Binder edits against a putative AsnC family transcriptional regulator

The target was a putative transcriptional regulator of the AsnC family: MSQFHLDAIDRQILGILQRDARIANTELADEIGLTPAPTLRRVRRLEEEGIIQSYVALLDQKKVGRELMVMVRVTLDKQTKQGFEEFARKMQQRPEVLECFLCLGDIDYLLKVCVPDLDAYQHFLVNTLAAIPGVRNTASTIVVKQEKYTTSLALD

The starting minibinder was: GPDVTLTLKVDPVRGLPVLEITSRRNSAEAYRAFFARADAAAESPEQSFSSLVKSRLDAARKYLDEGDLAGYRAAVEKLRALVDRVNAQ

In silico complex, binder last:
């Protein structure tokens, strides 16, 4: 069988784990109609194959004092391989940058930045973004409300 | 005109405010000049631009969630007044 072939039971396991990764293996086994041993073997294979990438906690931004989310559109002066790689490298180093997307279109990068407030965002603009040579334009859109946030992928 | 500008748009589909900071020149000087201008536009020395934006957005979100359309409109108008003052600097 292909390493990346998901059968119906694999998809059921992934669905459950995406909602509750702390589920006990015995409870997971009961839900999918297997005994614990074959259930554990399937979960381990999904981990080893990299289908399950990692397990993380998701935090409430307001409760941890990171209330301001900003979507940042960035255009570079020159669209060279070196310029793109340097920008991406800088963004990868910043913990306040949650997501960084290379785009095809009117902009080169779309960033999702999460900080406590606009004073912290000013610090990001001044000390991080402004320090990157080759950035031509920026547009920072302040997110008013995140209507939906999920990491779950529908597998049918 | 200024290298860094502040705009408020109301999304015609959703009716939500869209507050945007746009830069034509990616420099520390330009960003600092913008935030200094924005702070000068604050109504009193006890209130920063950051705190005013936060309070106005929090109010707009709260009223929208509660279905209080009059409160929502008032909060958005306070945001617009702040934006107009910043742009008048």
């Amino acid at each position: 069988m292909s390493q990346f072939h998901l059968d119906a039971i694999d998809r059921q396991i992934l669905g459950i784990l995406q909602r509750d990764a702390r589920i006990a293996n015995t409870e997971l086994a009961d839900e999918i109609g297997l005994t614990p041993a074959p259930t554990l073997r399937r979960v381990r294979r999904l981990e080893e194959e990299g289908i399950i990438q990692s397990y993380v906690a998701l935090l409430d931004q307001k409760k941890v004092g990171r209330e301001l989310m900003v979507m940042v559109r960035v255009t570079l002066d020159k669209q060279t391989k070196q310029g793109f790689e340097e920008f991406a490298r800088k963004m990868q180093q910043r913990p306040e940058v949650l997501e960084c997307f290379l785009c095809l279109g009117d902009i080169d990068y779309l960033l999702k930045v999460c900080v406590p407030d606009l004073d912290a965002y000013q610090h990001f603009l001044v000390n991080t973004l402004a320090a990157i040579p080759g950035v031509r334009n920026t547009a920072s859109t302040i997110v008013v409300k995140q209507e939906k946030y999920t990491t779950s992928l529908a597998l049918d | 005109g200024p290298d860094v500008t502040l705009t408020l748009k109301v999304d015609p589909v959703r009716g939500l405010p869209v507050l945007e900071i746009t830069s034509r020149r990616n420099s520390a000087e330009a960003y600092r000049a913008f935030f200094a201008r924005a702070d000068a536009a604050a109504e009193s020395p006890e209130q920063s631009f950051s705190s005013l934006v936060k309070s106005r957005l929090d109010a707009a979100r709260k009223y929208l969630d509660e279905g209080d359309l009059a409160g929502y409109r008032a909060a958005v108008e306070k945001l617009r007044a702040l934006v107009d003052r910043v742009n008048a600097q």

All structures and outcomes here came from computation, not from measurement.

Step 1. Compared with the starting design, the first parent, the binder edits S27F+Y31E+R32K were computed to be strongly negative for binding. In the parent, Y31 of helix 1 lay against target L125, V126 and A130 and hydrogen-bonded to target T138, while R32 rested on target V126. The variant could not be placed reliably. Burying a carboxylate in that nonpolar patch was a plausible cause, though not an isolated one.

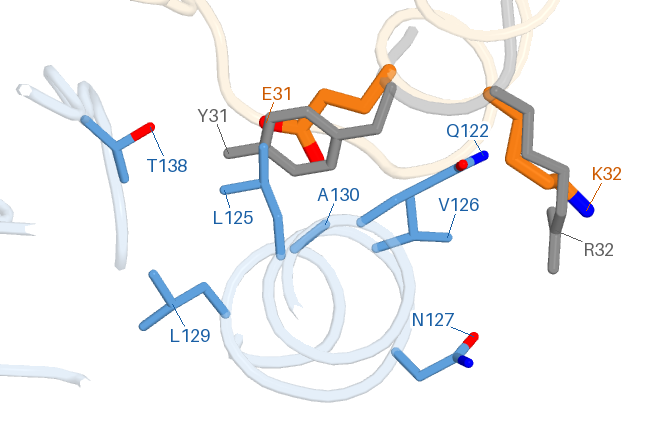
Y31E and R32K near target L125, V126, A130 and T138, with old side chains gray, new ones orange and target residues blue. Throughout, dashed lines are the polar contacts of just the one model drawn; the text follows the consensus of the predictions, so the two can differ.

Step 2. What T22I+S27T did to predicted binding was improve it. In strand 2, T22 had only grazed target T138 and A139, whereas isoleucine packed against A139, a nonpolar match that may explain the gain. Binder loop residue 27 still just brushed target A130, and the two edits were not separated. This variant became the parent.

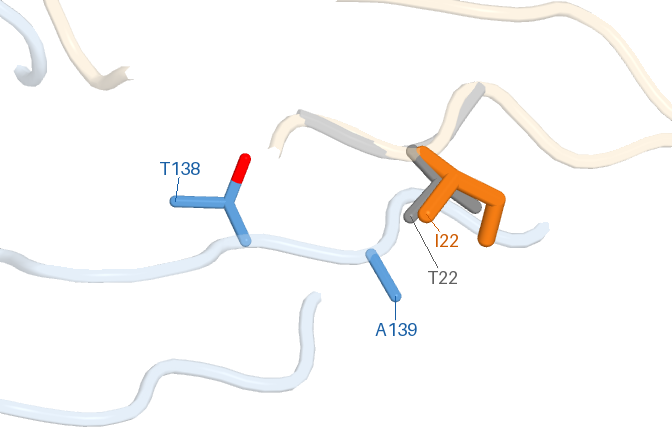
T22I beside target T138 and A139.

Step 3. With E20I+F49N, modeled binding deteriorated versus the parent. Isoleucine in strand 2 still touched target T141 but gave up glutamate's hydrogen bond to it and its salt bridge with target R73. In helix 2, asparagine lost the contact that F49 had made with target L118. Either the polar or the hydrophobic loss could have been responsible.

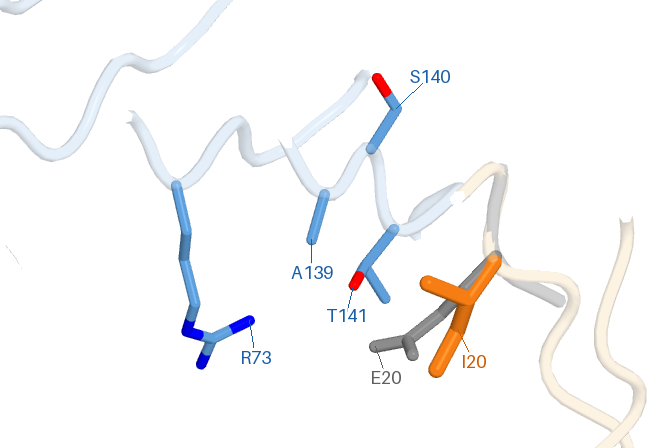
E20I beside target R73 and T141.

Step 4. Modeling suggested that, upon Y31L+R61E, the binder lost affinity. Leucine met target L125 and V126 but lacked the tyrosine's contact with A130 and hydrogen bond to T138. In helix 2, glutamate lost the hydrogen bond from R61 to the backbone of target V144. Both new side chains were shorter and could not donate a hydrogen bond, which probably mattered.

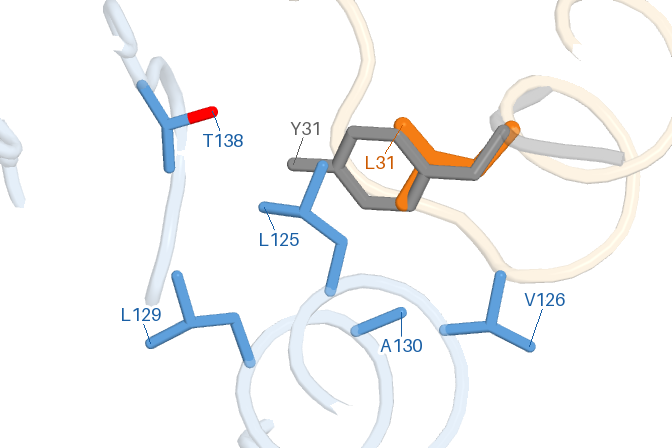
Y31L among target L125, V126, A130 and T138.

Step 5. N26F+A28M+V53W greatly weakened predicted binding. The parent's loop residue N26 had hydrogen-bonded to the backbone of target L129, A28 had skimmed target V126 and A130, and V53 had leaned on target L118. Three larger side chains may have crowded the interface, but no dependable model of the complex emerged to show it.

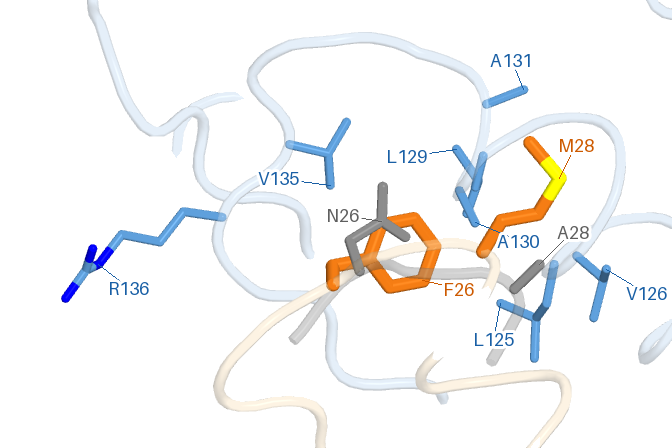
N26F and A28M near target V126, L129, A130 and V135.

Step 6. The likely effect of A28M+F35L+L57K was much weaker binding. Methionine gained a contact with target V126, but L35 in helix 1 reached only target Q122, where phenylalanine had also covered L125. K57 brought a charge near nonpolar target I142 and V144, and binder S50 lost its hydrogen bonds to the backbone of target L118 and D119, bonding to the D119 side chain instead. Poorer hydrophobic matching probably outweighed the new contacts.

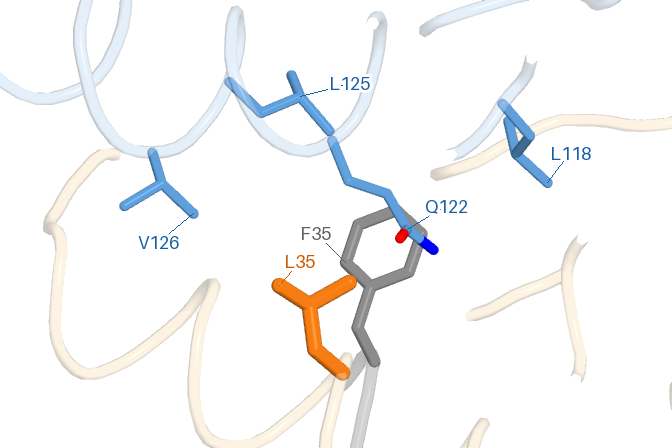
F35L near target Q122 and L125.

Step 7. Computed against the parent, V18S+E43D+D84E was about flat for binding. Serine in strand 2, like valine, scarcely reached target T141, and binder positions 43 and 84 had no consistent target contact before or after. Exchanging one acid for another outside the interface presumably changed little. The parent from step 2 was kept.

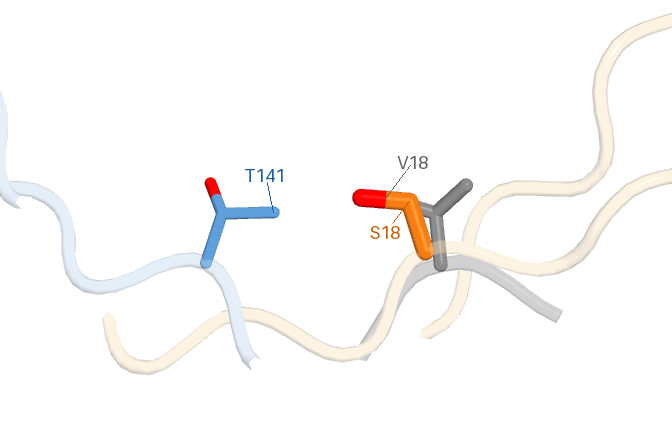
V18S beside target T141.

Step 8. What V10I+V18S+E43D did to predicted binding was improve it. This time S18 hydrogen-bonded to the backbone of target I142, as a valine side chain cannot, although binder L19 and I22 eased away from target I142 and A139. V18S and E43D had brought no gain in step 7, so the difference lay in adding V10I or omitting D84E. I10, in strand 1, made no lasting target contact and may have helped indirectly, by adjusting the binder's sheet. This variant became the parent.

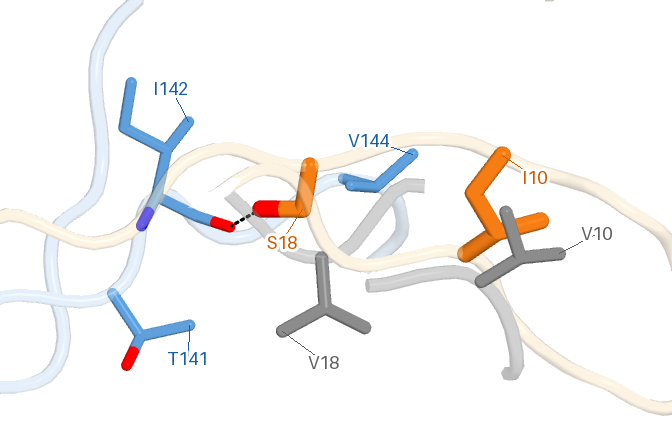
V18S and V10I, shown with target T141, I142 and V144.

Step 9. With L16M+N26S, computed binding fell below that of the new parent. Methionine preserved the contact of L16 with target V144. Serine still touched target V135 but lost the hydrogen bond from N26 to the backbone of target L129. That loss was the likelier cause: serine, though polar, was apparently too short to bridge the gap.

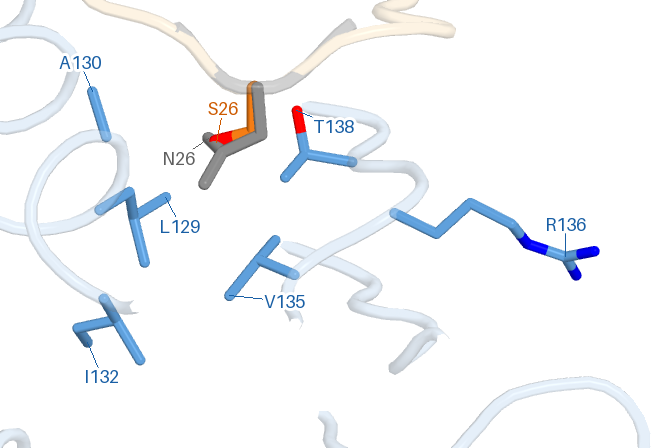
N26S near target L129 and V135.

Step 10. Modeling suggested that F35V+R61Q cost the binder affinity. Valine, like leucine in step 6, touched target Q122 but not L125, again suggesting that this spot needed the reach of a phenyl ring. Glutamine also abandoned the packing of R61 against target K145. Relief of the like charges there evidently did not compensate for the losses.

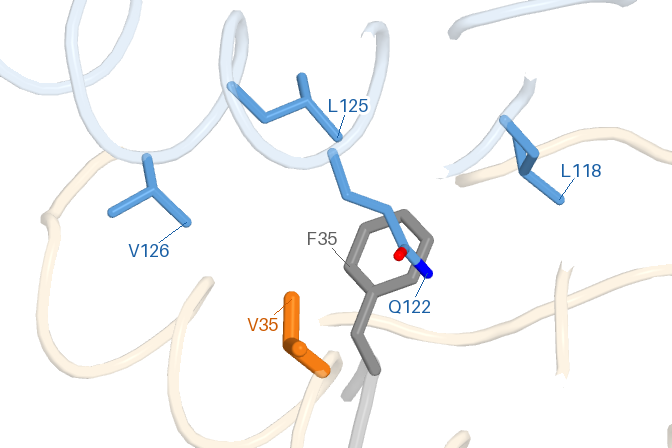
F35V near target Q122 and L125.

Step 11. P17L+I22T+S23V, all in strand 2, sharply weakened modeled binding. V23 kept the main-chain hydrogen bond with target T138, T22 remained marginal like I22, and L17 lost proline's faint touch on target V144. Binder S18 lost its bond to target I142, but other contacts appeared, including a salt bridge from binder D65 to target K145. The contacts did not explain so large a decline.

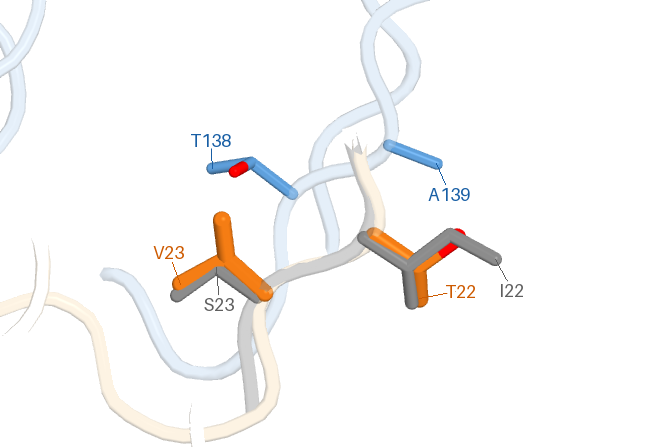
S23V and I22T beside target T138 and A139.

Step 12. The expected effect of S23Q+R24Q+F49Y was far weaker binding. Q23 kept its main-chain pairing with target T138, added another hydrogen bond to it and packed against it and target N137. Meanwhile binder Y31 lost its own bond to T138. Y49 still rested on target L118, and loop residue 24 stayed peripheral. The longer glutamine at 23 may have displaced the tyrosine from its partner, so that added contacts came at the expense of a better one.

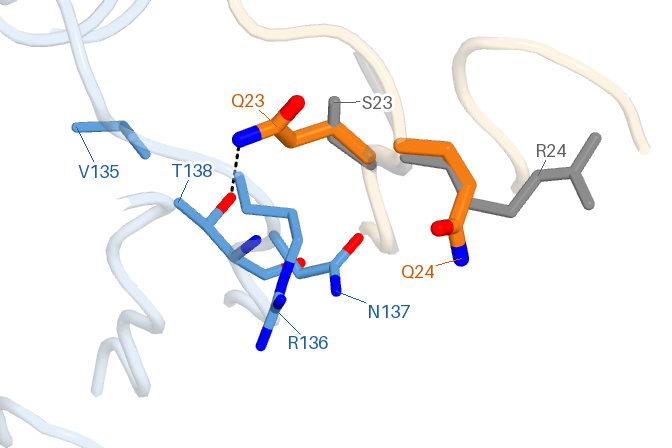
S23Q and R24Q near target R136, N137 and T138.

Step 13. Set against the parent, N26F+F35Q was computed to be strongly negative for binding. F26 nestled among target L125, L129, A130, V135 and T138 and formed a main-chain hydrogen bond with target R136, but the asparagine's bond to L129 was gone. Polar Q35 only skimmed target Q122 and V126, losing contact with L125. Binder Y31 also left target A130, and binder S50 lost its bond to target L118. The new ring apparently could not repay the disruption along the target's helical face.

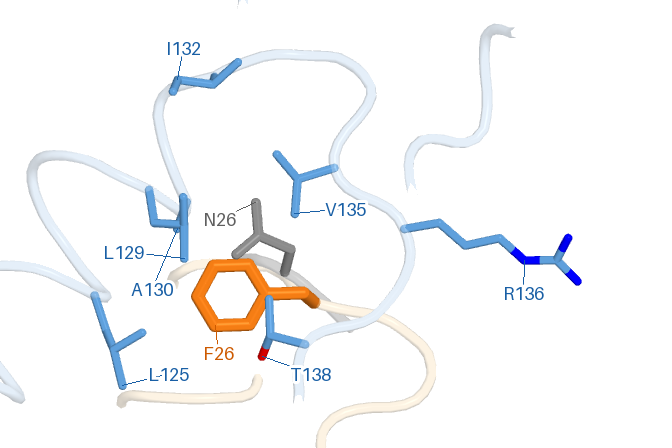
N26F among target L125, L129, A130, V135 and T138.

Step 14. What E20D+R25H did to predicted binding was reduce it. Aspartate retained the salt bridge with target R73 and the hydrogen bond to target T141, and loop residue 25 still barely reached target R136. Binder S18, however, lost its bond to target I142. The shorter acid may have shifted the strand, but the contacts at the edited positions offered no explanation.

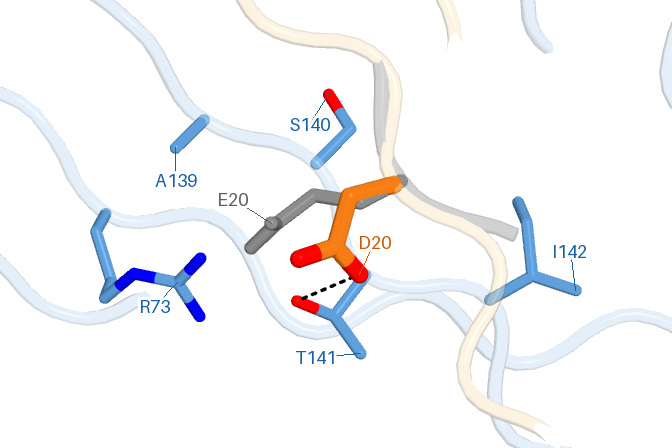
E20D near target R73, T141 and I142.

Step 15. With E20R+R24G, modeled binding deteriorated versus the parent. R20 kept the hydrogen bond and packing with target T141 but put a positive charge beside target R73 in place of the salt bridge. Repulsion was the probable cause, although glycine may also have loosened the binder's loop.

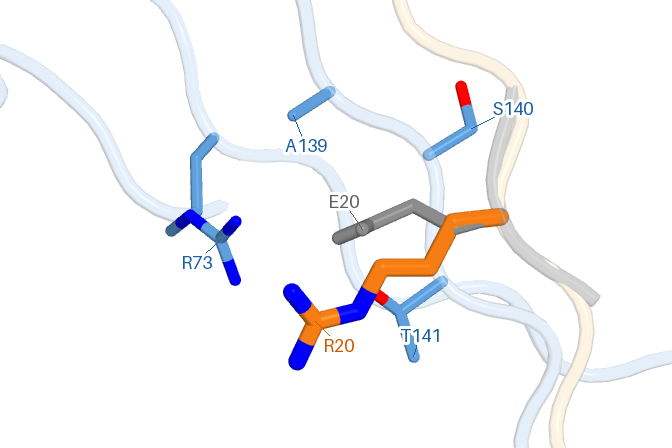
E20R beside target R73 and T141.

The best design was the parent from step 8, which carried V10I+V18S+T22I+S27T+E43D. It gave a confidently modeled interface and was predicted to bind far better than the starting design.

Its sequence was: GPDVTLTLKIDPVRGLPSLEIISRRNTAEAYRAFFARADAAADSPEQSFSSLVKSRLDAARKYLDEGDLAGYRAAVEKLRALVDRVNAQ

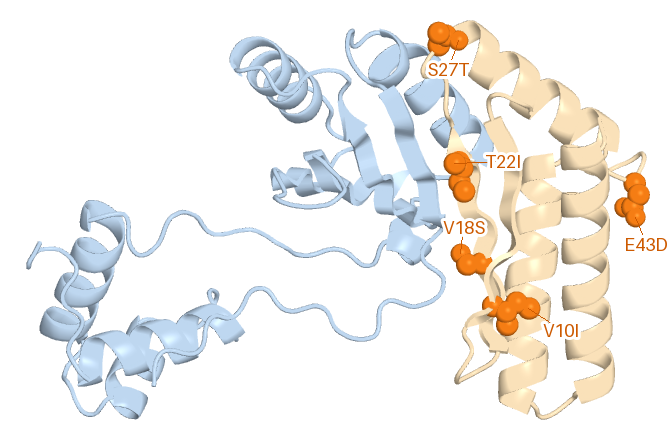
The final complex, with the target pale blue, the binder pale orange and side chains that differ from the start as orange spheres.

For this target, the predictions favored a binder strand whose residues 19, 21 and 23 paired through the main chain with target I142, S140 and T138. Along that strand they favored serine at 18 to reach the target backbone, glutamate at 20 opposite target R73, isoleucine at 22 near target A139, and a small serine at 23. Against the target's helical face, they favored binder N26 for its bond to the L129 backbone, Y31 for combining nonpolar packing with a bond to T138, and F35 for covering L125. Binder F49, S50 and V53 gathered around target L118.

The changes to avoid were removing, reversing or shortening the acid at binder position 20, replacing the rings at 31 and 35 with smaller or polar groups, enlarging residue 23, and exchanging N26 for serine or phenylalanine. Because edits always came in groups, each of these preferences remained an inference.